# Editing a nanobody against a nucleotidyltransferase domain

A tyrosine stands out from a helix on the target, a polymerase beta nucleotidyltransferase domain-containing protein from the Patescibacteria group. Around it lie a second tyrosine, a lysine and several aspartates, and a nearby loop offers a leucine and a valine. The binder is a nanobody of 114 residues.

Target sequence: MGRIVLDGRDIEPLKAVGVKAVILFGSQALGIAREGGDWDVAVIGSKSKVAYDAVYDIMTAKINQLVDIDIVFLREAPLELQKHVAKYGVVLFQESPNVFADFKQRLMLDYADFAPHRYIFQKATMDRIPL

Starting nanobody: QVQLVESGGGLVQAGGSLRLSCAASGSTLSDYPMGWYRQAPGKQRELVAAILTSGRIKYADSVKGRFTLSRDNAKNTVYLQMNSLKPEDTAVYYCNVRSEGRYWGQGTQVTVSS

The predicted pose of the binder on its target:
Amino acid sequence: MGRIVLDGRDIEPLKAVGVKAVILFGSQALGIAREGGDWDVAVIGSKSKVAYDAVYDIMTAKINQLVDIDIVFLREAPLELQKHVAKYGVVLFQESPNVFADFKQRLMLDYADFAPHRYIFQKATMDRIPL
Amino acid sequence: QVQLVESGGGLVQAGGSLRLSCAASGSTLSDYPMGWYRQAPGKQRELVAAILTSGRIKYADSVKGRFTLSRDNAKNTVYLQMNSLKPEDTAVYYCNVRSEGRYWGQGTQVTVSS
């Protein structure tokens, strides 16, 4: 099929549950995914079961098959993952033009302020590495 | 640490039924999405059924109407009831829980003879 495109009927359920942006990342966003490979999706918005399920439902409908979809709420993600999404993420939906840009700006300010203290992470929470 | 143990596989004739179980320890299943996957020799692993954190369940088109996923929160176990089995369903079946890492069981073999 073609690229993933969210329309107004997809977007209304997302806005109703507090999803502010949906961003594709990982191998699908980089264009190196294998057929049937994992989909990595980042969410800007408050983490909740209803938000998770809304994003999952829309992504499976647009992909038009049941595939492995990893959904990460970006604010609660490790810093290295947030940086990866900021650098390589492809916006599928944002509720206003500035949502993803504001996320990237805030991340850059925080990273610059605390860079010496942020390189120590629990690597057990990160199992994906094609950077 | 999370551990997953699949069981219930075996040899069955086409049209038959099997029930797979996935017992979890080290994590509460209702807090995370879960999936049943299968992999035939030389094929890519495919997702056949998923249960969302809300308890909603989704099935691959190839198994809709034949497979039923359920969860028993008290036993921290998910089940996959497989009916009307076909030779094409032959595979190693895995369960997976999606917490902070991906945790897999060792798999259970299902073989459907024609």

Structures and binding effects here are all computed, not measured, and reflect how a predictive model judges each interface. Residues are numbered sequentially along each chain, without an antibody numbering scheme.

At the start, the binder's CDR1 rests P33 on the target's Y52, while CDR2 runs along the target helix from K49 to D57. In the binder's framework, L47 meets target L66 and V67, and Y37 hydrogen-bonds to target D68. CDR3 points arginines at the target's D68 and D70. Every edit is made on the binder, and each mutant is compared with the running best.

## R98→M and R102→K

Is binding enhanced by R98→M together with R102→K? Yes, it is predicted to improve, and this mutant becomes the running best.

Both CDR3 arginines originally form salt bridges with the target's D68 and D70. Now the binder's M98 lies against target Y56 and makes a backbone hydrogen bond to target Y52, while K102 keeps the bridge to D68. Binder K58 also reaches target L66. A flexible, nonpolar methionine plausibly suits the tyrosines, but neither edit can be credited alone.

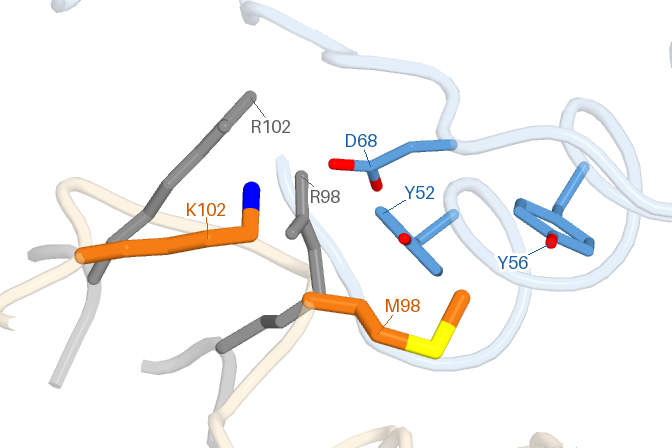
R98→M and R102→K near target Y52, Y56 and D68, with the old binder laid onto the new pose, old side chains in gray, new ones in orange and target residues in blue. In every panel, a dashed line is a polar contact in that particular model; a bond that most other predictions lack is treated as absent in the text.

## M98→W

Is M98→W a neutral change? No, it is predicted to be very detrimental.

The model finds no reliable way to dock this mutant. Methionine can bend to fit beside the target's Y52 and Y56, whereas tryptophan's rigid double ring may be too bulky for that space.

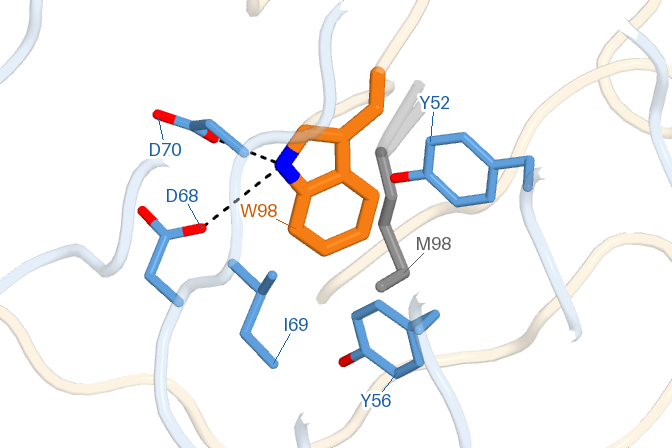
M98→W with target Y52, Y56, D68, I69 and D70.

## L52→T

What does L52→T do to binding? It severely impairs predicted binding.

The binder's L52, in CDR2, nestles against target D53 and Y56. With threonine there, no convincing complex emerges. A shorter, more polar side chain probably covers the tyrosine ring less well.

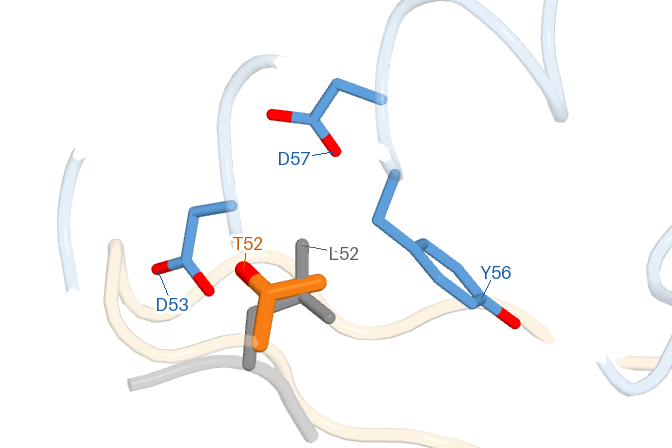
L52→T laid onto the earlier pose, beside target D53, Y56 and D57.

## L52→H and K102→T

Would L52→H with K102→T tighten or loosen the grip on the target? The prediction is that they loosen it greatly.

The binder's placement becomes uncertain. A polar ring replaces the leucine on target D53 and Y56, and threonine cannot form the lysine's salt bridge with target D68. Either loss, or both, could be responsible.

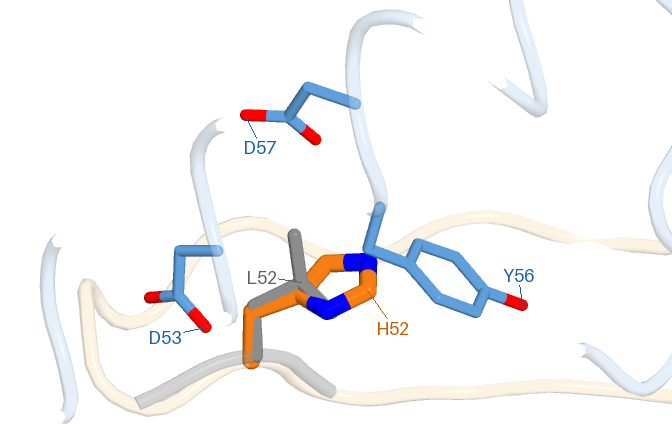
L52→H laid onto the earlier pose, beside target D53, Y56 and D57.

## S54→N

True or false: S54→N changes binding very little? False; predicted binding deteriorates sharply.

The binder's S54, in CDR2, hydrogen-bonds through its backbone to target D53. Asparagine could in principle do the same, yet the mutant has no dependable pose. The contacts do not explain this, though the larger side chain may crowd the loop.

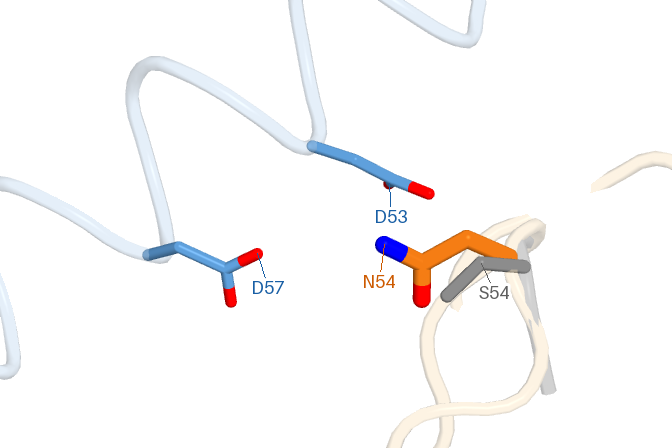
S54→N laid onto the earlier pose, near target D53 and D57.

## K102→A

Is binding enhanced by K102→A? No, it is expected to be much diminished.

Alanine has neither the reach nor the charge to pair with the target's D68, and the model cannot settle on a complex. Since this edit comes alone, it suggests that the lysine's salt bridge is an important anchor.

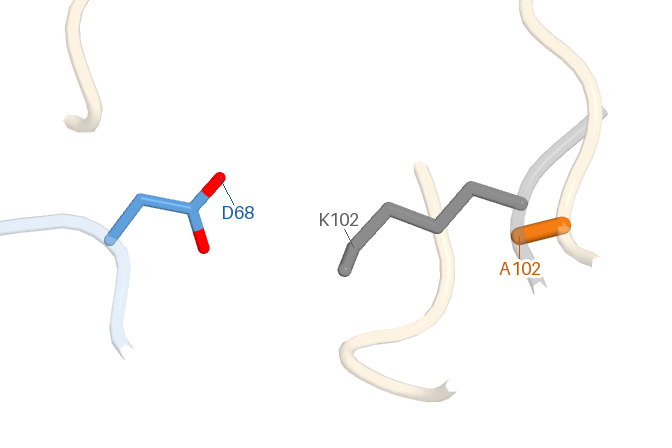
K102→A near target D68.

## L52→Q

Is L52→Q neutral as far as binding goes? No, the computed effect is strongly detrimental.

Glutamine is close to leucine in size but brings a polar amide to the contact with target D53 and Y56, and no trustworthy pose results. Bulk alone seems insufficient here; the patch probably needs a hydrocarbon surface.

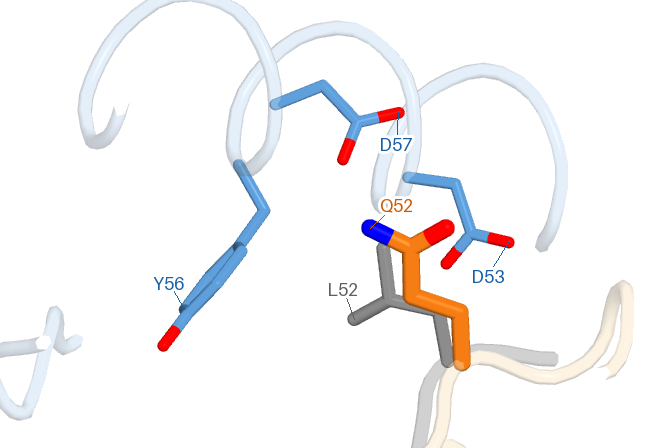
L52→Q laid onto the earlier pose, beside target D53, Y56 and D57.

## S99→A

What effect does S99→A have? It enhances predicted binding and joins the running best.

The binder's S99, in CDR3, only grazes target Y52, whereas alanine sits against it. Shedding the hydroxyl may let the loop settle onto the ring. Other binder residues adjust too: Y32 gains contact with target Y52, L47 with V67, and T53 with the backbone of K49. Meanwhile, binder K58 and A60 leave target L66, and M98 loses its hydrogen bond to target Y52.

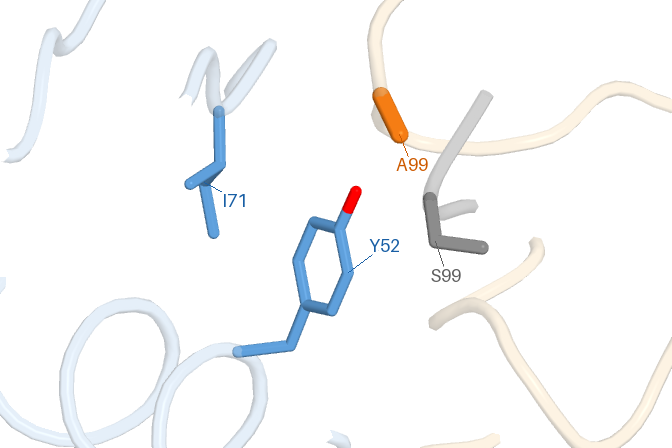
S99→A with target Y52 and I71.

## T53→Y

Would T53→Y tighten or loosen the grip? It is predicted to tighten it considerably, and the edit is carried forward.

The binder's T53, in CDR2, touches target K49 and D53 and hydrogen-bonds to both. Tyrosine keeps the packing and the backbone bond to D53, gives up the other hydrogen bonds, and extends to target Y52. Its broad ring likely gains by covering both that tyrosine and the lysine's hydrocarbon stem.

Elsewhere, binder K58 returns to target L66 and M98 regains its bond to target Y52. Lost are binder D31's salt bridge to target K49, Y32's contact with target Y52, and M98's backbone pairing with target I71.

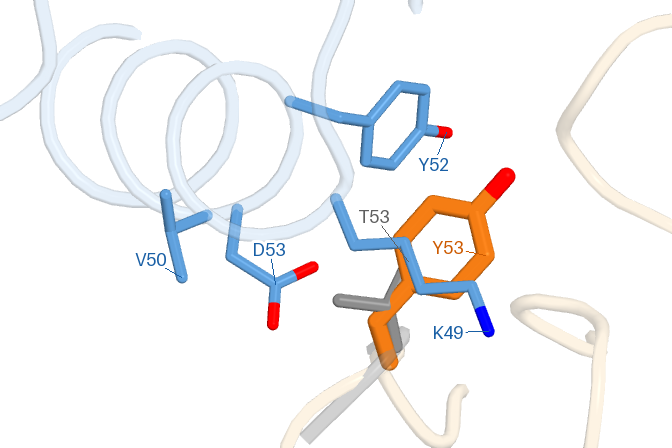
T53→Y among target K49, V50, Y52 and D53.

## Y53→R

True or false: compared with the running best, Y53→R makes little difference? False; modelled binding falls steeply.

No credible complex is found. Arginine might seem a good partner for the target's D53, but it removes the ring lying on target K49 and Y52 and may be repelled by that lysine.

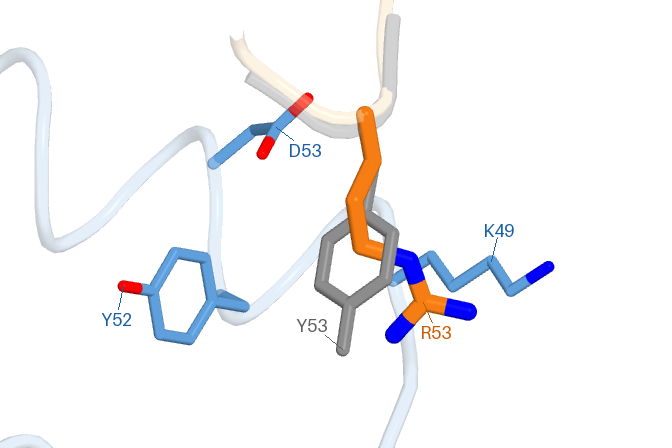
Y53→R laid onto the earlier pose, near target K49, Y52 and D53.

## L52→H and K102→S

Is binding enhanced by L52→H with K102→S? No, the prediction is far poorer.

Even with A99 and Y53 in the binder, the docking is unresolved. The leucine on target D53 and Y56 goes, as does the charge facing target D68. Removing that charge is damaging by itself in K102→A, so the histidine's share remains unknown.

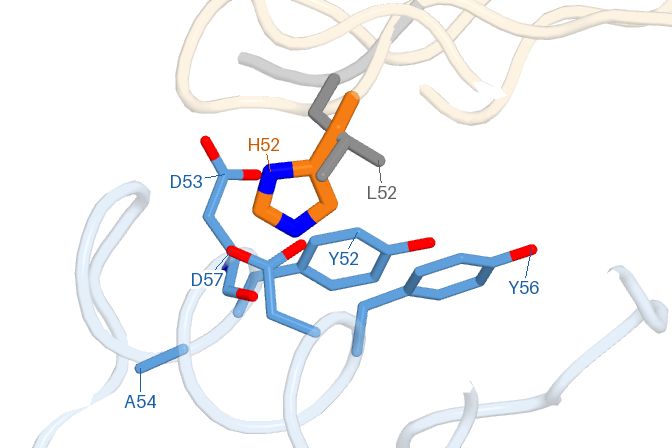
L52→H laid onto the earlier pose, with target Y52, D53, A54, Y56 and D57.

## K58→M and Y59→W

Are K58→M and Y59→W neutral together? No, they are predicted to do substantial harm.

In CDR2, the binder's K58 lies along target Y56, D57 and L66 and forms a salt bridge with D57. Methionine touches target Y56 and T60 but has no polar group to pair with the aspartate. Binder W59, like the tyrosine before it, merely brushes target L66, and binder S54 loses a hydrogen bond to target D53. The weakened polar network may matter, but the two edits cannot be separated.

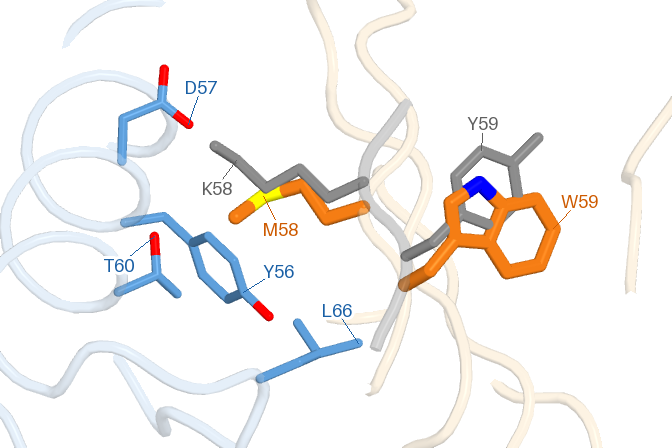
K58→M and Y59→W near target Y56, D57, T60 and L66.

## Y53→D

What does Y53→D do to binding? It badly impairs it, according to the model.

The binder's new aspartate still touches target K49 and Y52 and keeps the backbone bond to the target's D53, but no longer packs against that residue. The pose shifts, and binder M98 loses its hydrogen bond to target Y52. Losing the ring and placing two negative charges close together probably both contribute.

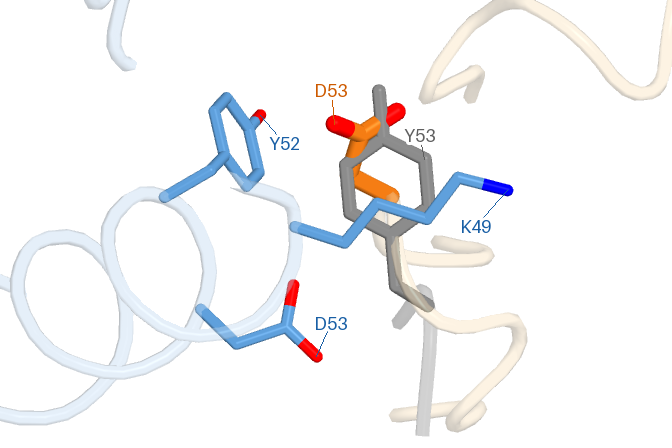
Y53→D with target K49, Y52 and D53.

## K58→Q

Would K58→Q tighten or loosen the grip? Likely neither: the prediction is about the same, and the running best keeps its lysine.

Glutamine replaces the salt bridge to target D57 with a hydrogen bond and stays against target L66, though it leaves target Y56. Binder A50 also comes to touch L66. A polar partner for D57 apparently suffices, even without a charge.

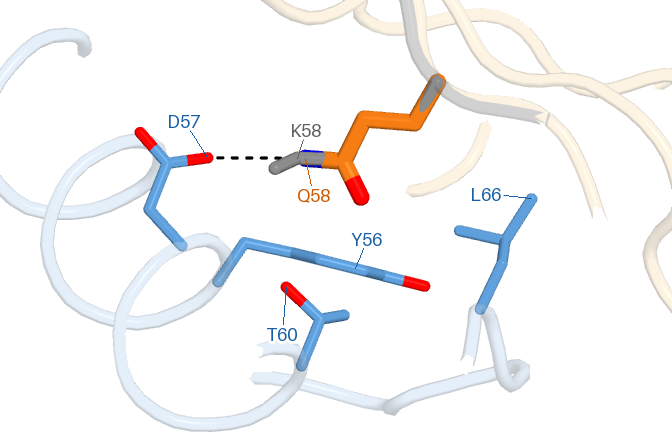
K58→Q near target Y56, D57, T60 and L66.

## L52→T and Y53→R

True or false: L52→T with Y53→R leaves binding nearly unchanged? False; it is computed to deteriorate heavily.

The pair removes neighbouring side chains that cover the target's K49, Y52, D53 and Y56, and the model cannot place the binder with any certainty. Each edit is also harmful alone, and combining them brings no rescue.

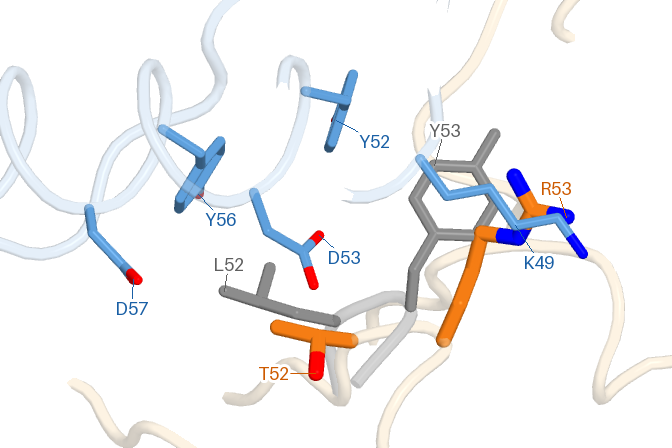
L52→T and Y53→R laid onto the earlier pose, along target K49, Y52, D53, Y56 and D57.

## S54→T

Is binding enhanced by S54→T? No, predicted binding drops a long way.

In the running best, binder S54 hydrogen-bonds to target D53 through both backbone and side chain. Threonine keeps a hydroxyl and adds only a methyl group, yet gives no reliable pose. Taken with the asparagine mutant, this suggests very little spare room, or a loop shape that favors serine.

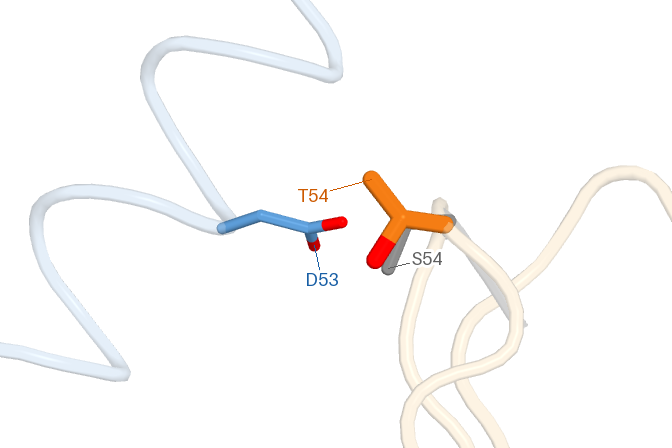
S54→T laid onto the earlier pose, next to target D53.

## L52→I

Is L52→I a neutral change? Yes, it is predicted to be roughly neutral, and the running best retains leucine.

Isoleucine rests on target D53 and Y56 just as leucine does. It branches near the backbone like threonine, so the threonine mutant's trouble more likely comes from small size or polarity than from branching.

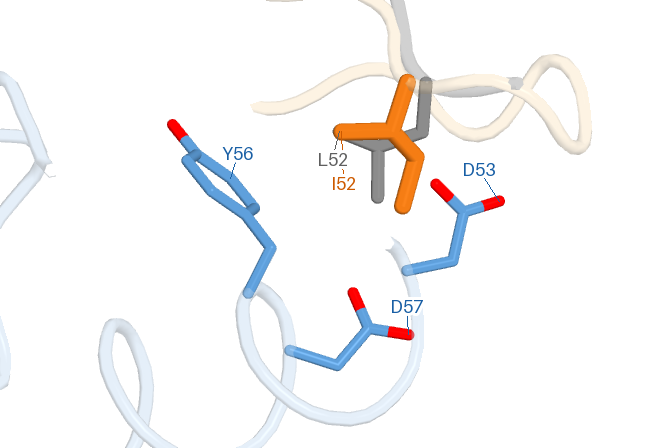
L52→I beside target D53, Y56 and D57.

## The final design and what the target wants

The best design overall carries T53→Y, R98→M, S99→A and R102→K. Its predicted binding is far better than the starting nanobody's, and its interface is modelled with confidence.

Final sequence: QVQLVESGGGLVQAGGSLRLSCAASGSTLSDYPMGWYRQAPGKQRELVAAILYSGRIKYADSVKGRFTLSRDNAKNTVYLQMNSLKPEDTAVYYCNVMAEGKYWGQGTQVTVSS

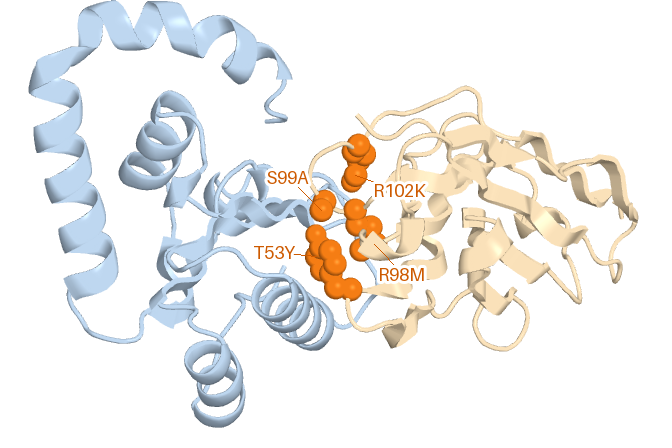
The whole final complex, with the target in pale blue, the binder in pale orange and side chains that differ from the start as orange spheres.

The predictions favor nonpolar cover over the target's Y52 and Y56. On the binder, that means tyrosine at 53, leucine or isoleucine at 52, and alanine over serine at 99. Methionine fits at 98, although its benefit is seen only alongside R102→K.

Around this patch, the predictions favor polar partners for the target's aspartates: binder serine at 54 for D53, lysine or glutamine at 58 for D57, and a positive side chain at 102 for D68. Several unedited binder residues also contribute contacts, with P33 on target Y52, Y37 on D68, L47 and A60 on L66, R56 paired with D57, and E100 paired with K47.

The binder changes that the predictions disfavor are polar side chains at 52, either charge at 53, even slightly larger side chains at 54, tryptophan at 98, K58→M combined with Y59→W, and loss of the charge at 102.